# Edits to a helical minibinder against a pyridoxamine 5'-phosphate oxidase family protein

The target is a pyridoxamine 5'-phosphate oxidase family protein from Chenggangzhangella methanolivorans, or possibly one domain of it.

Target sequence: MSSTSDIDRLHDLVEEIAVCMLTSKSGASLRARPMHAKLDRATGEISFLTDVRHHKDEEIAADPEVCLAFASPKGQDYVSISGRARVSNDRAAIKARFNEMAKVWFPGGPEDANVRLLVVDPHAGEFWDGKSNPVAVAFEIAKARLSEERPDLGENRKVAMGGRR

The site spans strand residues, including Val19 and Arg33 to His36, a helical segment bearing His54 and Lys56, and a largely helical stretch from Asn99 to Pro107. The binder has 65 residues and three helices.

Starting binder: SREGMLRFARRSRDQVDRMKRAGQSGEYILVFIMLVNDEADAAKAAGQELMDEIFAEALAEKRAR

The predicted pose of the binder on its target:
């Protein structure tokens, strides 16, 4: 919570790795696909340019909980972020993310009928950067109130219990 | 250089075309498209304005065919 340096490091890793596997519910199963993340450090939101024809909005409407898994292809850096997703048609936000090469897929540009933004609001995260033990990051709150029955806490295992959060 | 930037843009355009012909998913193709914009060494050296001009030129060549 008050670990600003941990949040900054998690954000640095997200921007450095850029591509994650986004896992979501698809019927009775979980499915993951690669997606290119953009982080808004002011809000903590992570967004993805997406195509409404890929049916992500239906999956998200059914269950908005997602996991973003980042793995550095050349290093030993990893990030896991749990959050809730929503699909946005905010044209200003889409335009801010849009680039000229994207017109090869969305010929209408930022106003293309099919382009959308998938926006994820994180509520939990964890990172491994090869330099230290894994670090858990709480983004707000009401993370799972995990088991409160045992007081014995492992050293590298933090229960991000909002016991008093 | 401008010549190197155009080569990069053309290779990127051609790669998207190959991925489409191979039946790759749109989600995966979109990742490549976004990475092209992020990873252009020429964009880092020349600035985004020039890279936008270079990509537009490469895309216009494709349309003329």
């Amino acid at each position: 919570m008050s670990s600003t340096s941990d949040i900054d490091r998690l954000h640095d890793l997200v921007e450095e790795i850029a591509v994650c596997m986004l896992t979501s519910k698809s019927g009775a199963s979980l499915r993951a696909r690669p997606m290119h993340a953009k982080l808004d450090r002011a809000t903590g939101e992570i967004s993805f340019l997406t195509d409404v024809r890929h049916h992500k909005d239906e999956e998200i409407a059914a269950d908005p909980e997602v996991c973003l898994a980042f793995a550095s292809p050349k290093g030993q850096d990893y990030v896991s972020i749990s959050g809730r997703a929503r699909v946005s048609n905010d044209r200003a936000a889409i335009k801010a993310r849009f680039n000229e090469m994207a017109k090869v897929w969305f010929p209408g540009g930022p106003e293309d009928a099919n382009v959308r933004l998938l926006v994820v609001d994180p509520h939990a995260g964890e990172f491994w950067d090869g330099k230290s033990n894994p670090v858990a990051v709480a983004f707000e709150i009401a993370k799972a109130r995990l088991s409160e029955e045992r007081p014995d806490l492992g050293e590298n295992r933090k229960v991000a219990m909002g016991g008093r959060r | 250089s401008r010549e190197g930037m155009l080569r990069f843009a053309r290779r990127s355009r051609d790669q998207v075309d190959r991925m489409k012909r191979a039946g790759q998913s749109g989600e995966y193709i979109l990742v490549f498209i976004m990475l092209v914009n992020d990873e252009a060494d020429a964009a880092k050296a020349a600035g985004q304005e020039l890279m936008d001009e270079i990509f537009a030129e490469a895309l216009a060549e494709k349309r003329a065919r």

All structures and binding outcomes here are computed, with no experimental measurement behind them. Each mutant is built on the running best, initially the starting binder, and compared with it.

## 1. Lys20→Arg/Met34→Asn

Binder Lys20 packs on target Trp105 and hydrogen-bonds to the target's Val104 backbone, while binder Met34 rests on target His36. Predicted binding is essentially unchanged, and neither edit is kept. Arg20 reproduces the lysine's contacts. Asn34 still meets His36 and adds a hydrogen bond to target Asn99, with no evident net benefit.

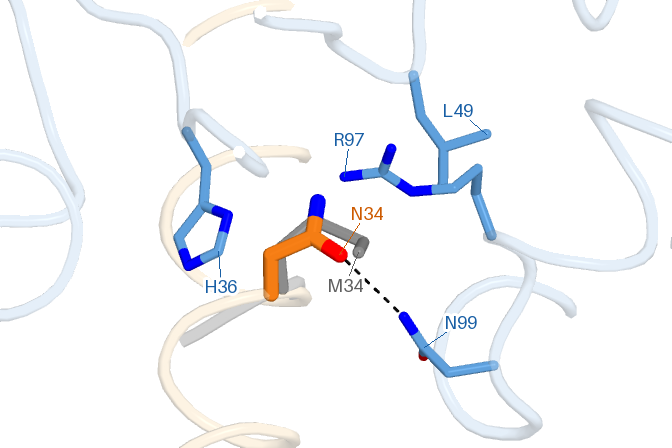
Met34→Asn near target His36, Leu49, Arg97 and Asn99, with the old side chain gray, the new one orange and target residues blue. Only one of the repeated predictions is pictured each time, with dashes for its possible hydrogen bonds; the discussion ignores those that don't recur across predictions.

## 2. Arg13→Phe

Arg13, in the binder's first helix, only grazes target Met101. The edit is predicted to boost binding, and the mutant becomes the running best. Phe13 packs on target Met101 and Val104, and binder Val36 also reaches Met101. An aromatic ring probably covers this nonpolar patch better than a charged side chain, even though binder Lys20 loses its hydrogen bond.

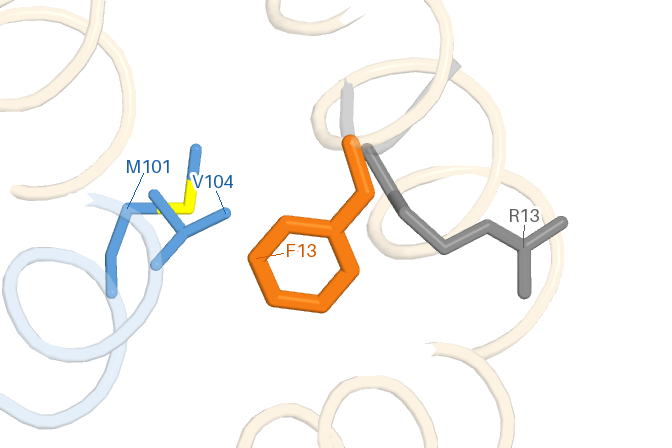
Arg13→Phe beside target Met101 and Val104.

## 3. Glu27→Leu/Lys62→Phe

Binder Glu27 lies against target Arg33 and His54 and forms a salt bridge with target Lys56. Binder Lys62 brushes target Val104. Predicted binding is far weaker, and the mutant is discarded. No reliable bound arrangement emerges, so new contacts cannot be read. Removing an acid from basic surroundings is a plausible cause, but the edits are not separated here.

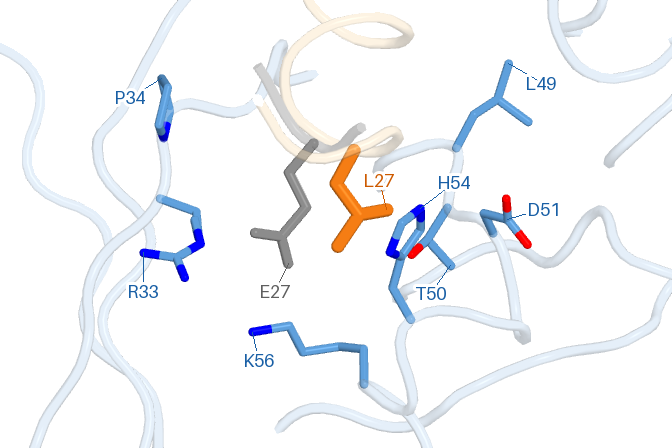
Glu27→Leu among target residues including Arg33, His54 and Lys56.

## 4. Lys20→Arg/Gln48→His

Binder Lys20 now only packs on target Trp105, and Gln48, in a binder loop, has no lasting target contact. This mutant comes out ahead in the prediction, and both edits carry forward. Arg20 restores the hydrogen bond to the target's Val104 backbone, binder Ile33 gains contact with Trp105, and His48 stays clear. Fuller contact here may help, though neither edit can be credited alone.

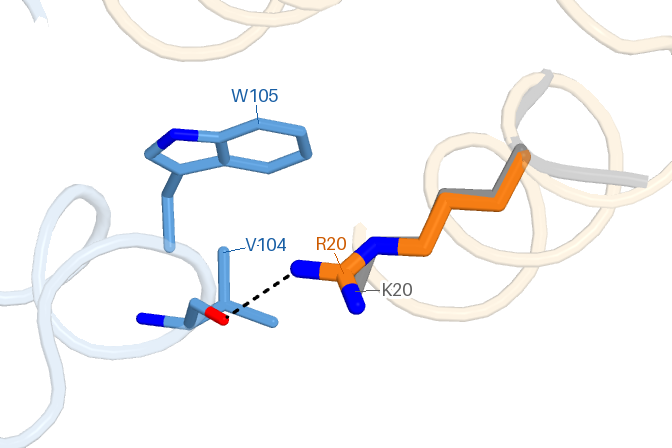
Lys20→Arg beside target Val104 and Trp105.

## 5. Glu27→Ile

Glu27, in the binder's second helix, still meets target Arg33 and His54 and pairs with target Lys56. Replacing it is predicted to diminish binding sharply, so the glutamate stays. Again the complex cannot be placed with confidence. This lone edit suggests that the basic patch needs a carboxylate, which neither isoleucine nor leucine supplies.

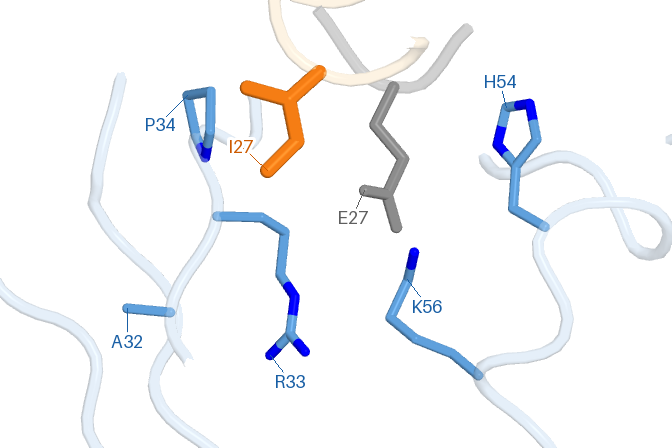
Glu27→Ile, laid onto the earlier design's pose, near target Arg33, His54 and Lys56.

## 6. Lys62→Tyr

Lys62, in the binder's third helix, makes only glancing contact with target Val104. Predicted binding is stronger, and Tyr62 enters the running best. The ring packs on Val104, which may account for the gain, although one substitution does not show that the position requires an aromatic residue.

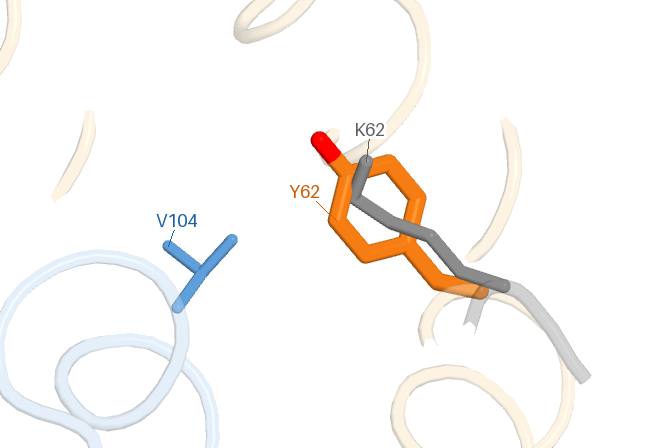
Lys62→Tyr beside target Val104.

## 7. Val31→Leu/Leu59→Ala

Binder Val31 sits against target Val19, Pro34 and Met35, and binder Leu59 against target Lys103 and Val104. The mutant falls far behind in the prediction and is dropped. Leu31 keeps the valine's partners and adds target His36, but Ala59 merely skims target Glu100. Binder Arg20, Glu27 and Ile33 also lose packing. Lost bulk at 59, crowding at 31, or both could be responsible.

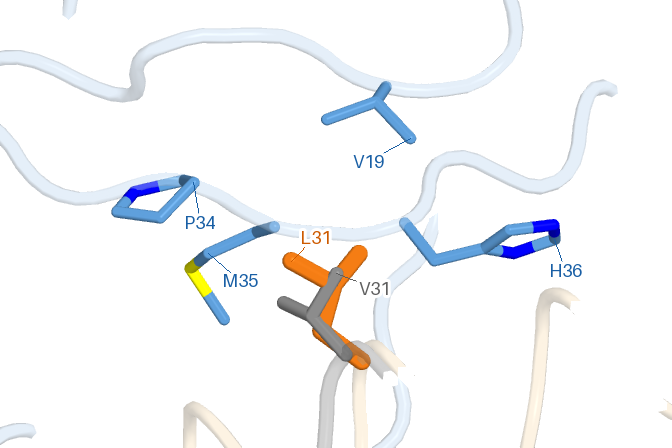
Val31→Leu against target Val19, Pro34, Met35 and His36.

## 8. Val31→Glu/Ala56→Asp

Binder Val31 occupies the nonpolar patch of target Val19, Pro34 and Met35, while binder Ala56 touches target Glu100. Predicted binding is much weaker, and neither edit is retained. Glu31 presses a carboxylate against the same nonpolar residues, and Asp56 brings negative charge close to Glu100. Both are likely to be costly.

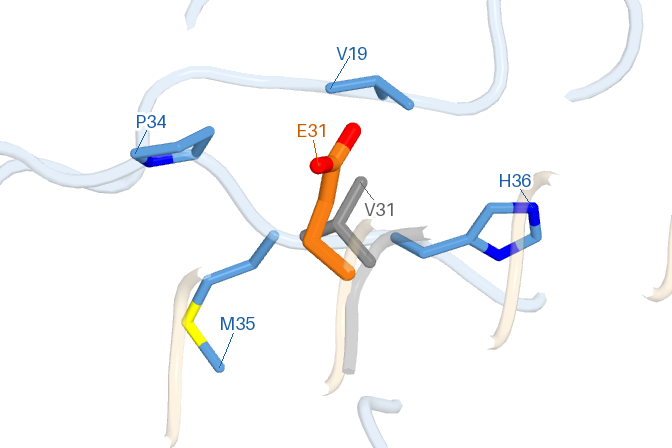
Val31→Glu against target Val19, Pro34, Met35 and His36.

## 9. Gly26→Leu/Met34→Ser

Binder Gly26 scarcely reaches target His54 and Trp105, and binder Met34 packs on target His36 and Leu49. The pair is predicted to diminish binding and is set aside. Leu26 contacts target Asp51, His54 and Trp105, but binder Leu30 and Ile33 lose Trp105, and Ser34 retains only His36. The added leucine may displace useful packing instead of extending it.

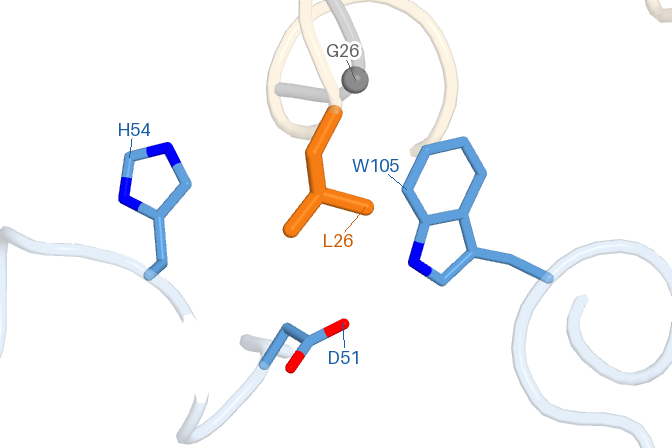
Gly26→Leu near target Asp51, His54 and Trp105.

## 10. Asn37→Gln/Phe55→Leu

Binder Asn37 touches and hydrogen-bonds to target Asn99, while binder Phe55 lies on target Glu100 and Met101. The mutant comes out ahead in the prediction and becomes the running best. Gln37 packs on Asn99 and Met101 and hydrogen-bonds to the backbone of Glu100 and Met101. Leu55 keeps the phenylalanine's partners. The longer amide's reach is a likely contributor, though it is not tested alone.

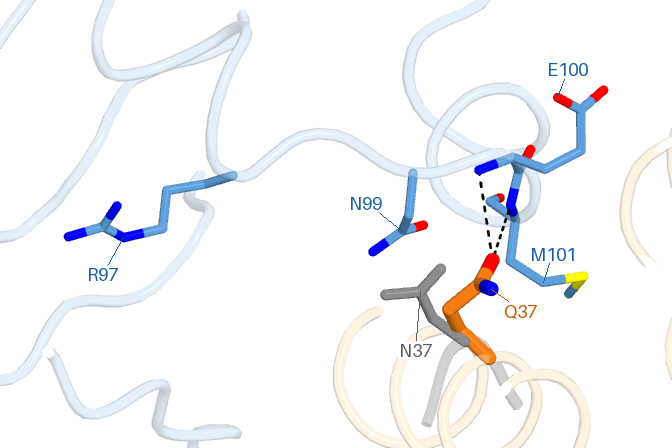
Asn37→Gln beside target Arg97, Asn99, Glu100 and Met101.

## 11. Ile33→Val/Ala56→Asp

Binder Ile33 spans target Met101, Val104 and Trp105, and binder Ala56 lies just within reach of target Glu100. Predicted binding is weaker, so the running best stands. The shorter Val33 loses Trp105, and Asp56 again sits near the like charge of Glu100. Thinner packing and repulsion could each contribute.

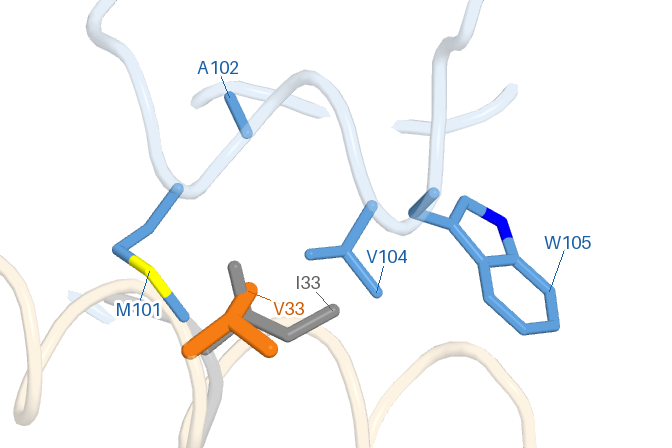
Ile33→Val near target Met101, Ala102, Val104 and Trp105.

## 12. Leu35→Phe/Leu55→Glu

Binder Leu35 contacts target Val19 and His36, and binder Leu55 contacts target Glu100 and Met101. These edits are predicted to diminish binding greatly and are rejected. Both new residues keep the old partners, but Glu55 sets an acid against an acidic and nonpolar surface, and Phe35 may be too bulky. Binder Gln37 also shifts its hydrogen bonding away from Glu100, toward the backbone of target Arg97 and Asn99.

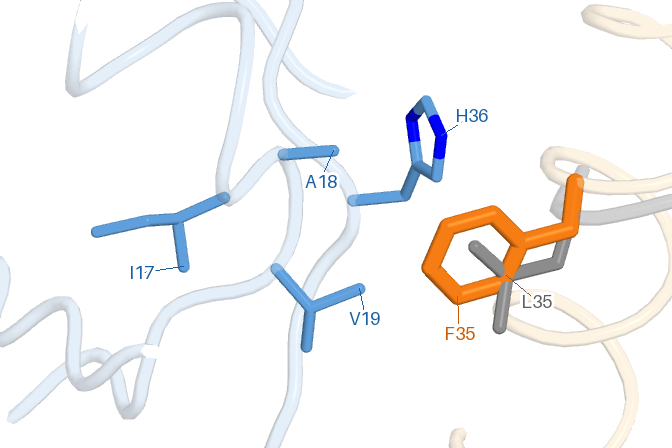
Leu35→Phe near target Ile17, Ala18, Val19 and His36.

## 13. Ile29→Phe/Gln37→Asn

Binder Ile29 rests on target Trp105. Binder Gln37 packs on target Asn99 and Met101 and bonds to the target's Glu100 and Met101 backbone. The mutant comes out behind in the prediction and is not kept. Asn37 preserves the packing but appears too short for those hydrogen bonds. Phe29 adds target Val104, yet may crowd binder Ile33 and Leu59, which lose Trp105 and Val104 respectively.

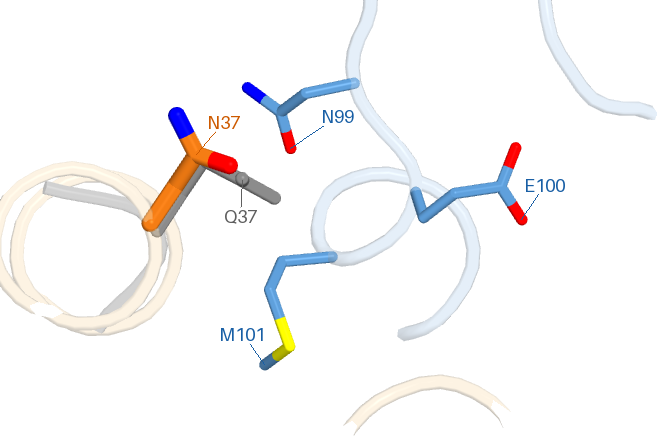
Gln37→Asn beside target Asn99, Glu100 and Met101.

## 14. Val16→Gly/Gln37→Trp

Binder Val16 packs on target Val104, while binder Gln37 hydrogen-bonds to the backbone of target Glu100 and Met101. Predicted binding is far weaker, and both edits are discarded. Trp37 lies on target Asn99 and Met101 without those bonds. Gly16 makes no persistent target contact and may also loosen the first helix, since glycine favors helices poorly.

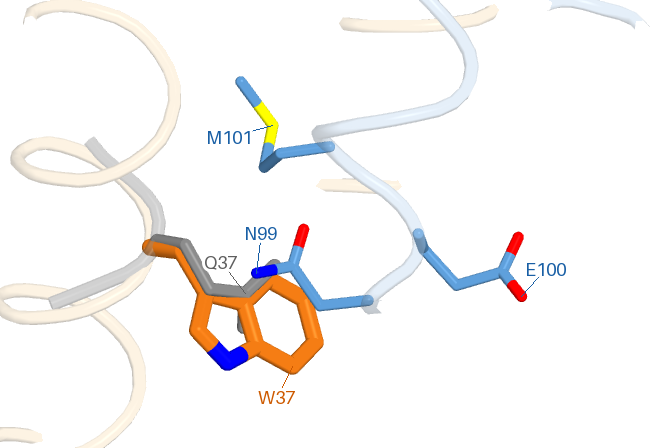
Gln37→Trp beside target Asn99, Glu100 and Met101.

## 15. Asp38→Glu/Asp52→Lys

Binder Asp38 hydrogen-bonds to target His36, and binder Asp52 lightly touches target Glu100. The prediction puts this mutant far behind, leaving the running best in place. Glu38 keeps the hydrogen bond and also packs on His36, while Lys52 finds no steady partner. The contacts do not explain so large a loss.

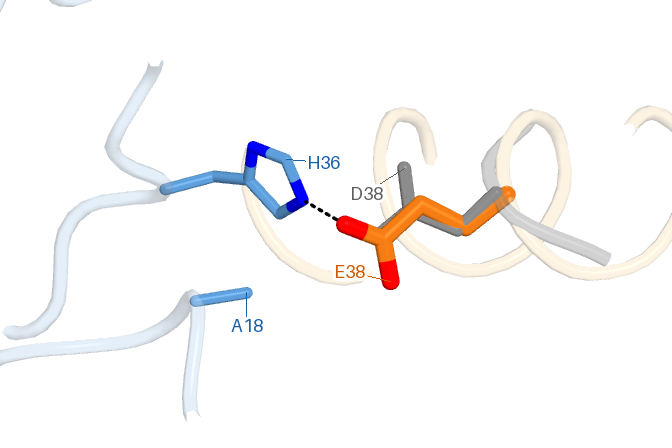
Asp38→Glu near target Ala18 and His36.

## 16. Arg20→Lys/Tyr62→Arg

Binder Arg20 packs on target Trp105 and bonds to the target's Val104 backbone, which binder Tyr62 now approaches with only marginal side-chain contact. Predicted binding is stronger, and both edits carry forward. Lys20 keeps Trp105 but gives up the hydrogen bond, and Arg62 has no stable target contact. The contacts leave the gain unexplained, but suggest that neither that bond nor the ring is essential.

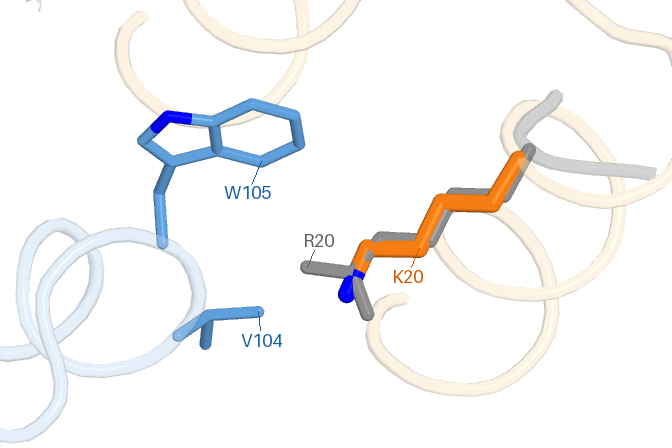
Arg20→Lys beside target Val104 and Trp105.

## 17. Asp38→Asn

Binder Asp38 hydrogen-bonds to target His36 and now also forms a salt bridge with target Lys38. The edit is predicted to diminish binding severely, so the aspartate stays. Asn38 keeps the hydrogen bond but loses the salt bridge. Because the two residues are nearly the same size, charge is the likely cause, although the Glu38 mutant warns that charge alone may not suffice.

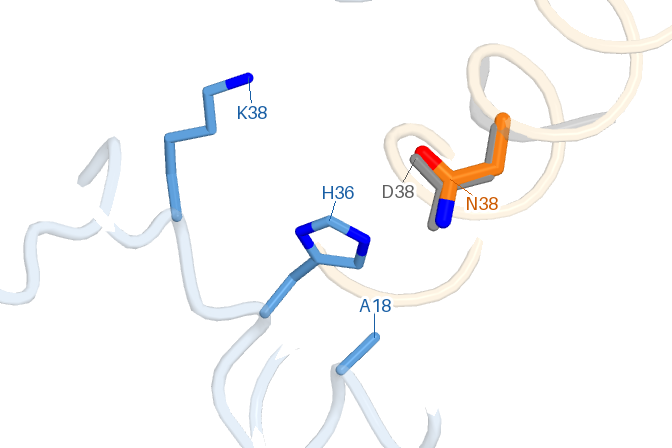
Asp38→Asn near target Ala18, His36 and Lys38.

## The final design and what the target favors

Mutant 16 is the overall best, with a confidently modelled interface and far stronger predicted binding than the start. Its net edits are Arg13→Phe/Asn37→Gln/Gln48→His/Phe55→Leu/Lys62→Arg.

Final binder: SREGMLRFARRSFDQVDRMKRAGQSGEYILVFIMLVQDEADAAKAAGHELMDEILAEALAERRAR

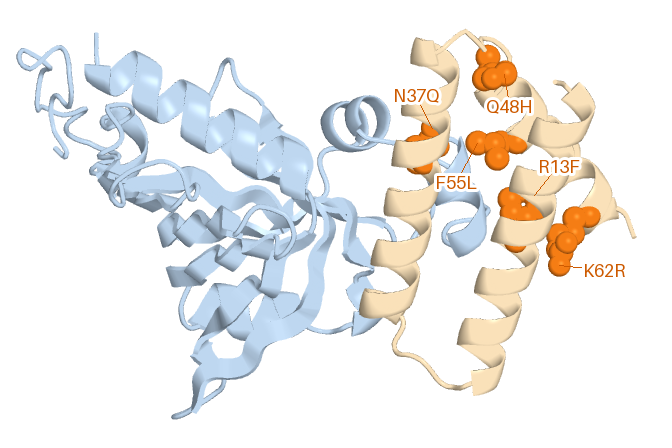
The final complex, with the target pale blue, the binder pale orange and side chains that differ from the start as orange spheres.

The predictions favor broad nonpolar cover of target Met101, Val104 and Trp105, supplied by binder Phe13, Val16, Ile29, Leu30, Ile33, Leu55 and Leu59. They also favor moderately sized aliphatic residues, binder Val31 and Leu35, against the target strands around Val19.

The preferred polar anchors are binder Glu27, paired with target Lys56, and binder Asp38, paired with target His36 and Lys38. Single edits support both. Glutamine appears best suited to binder position 37, where it reaches the target's Glu100 and Met101 backbone. Binder positions 20 and 62 look more permissive.

Above all, the predictions argue against neutralizing either acidic anchor. On the less certain evidence of paired edits, they also disfavor acids at binder positions 31, 55 and 56, smaller side chains at 16, 33 and 59, and extra bulk at 26, 29, 31 and 35.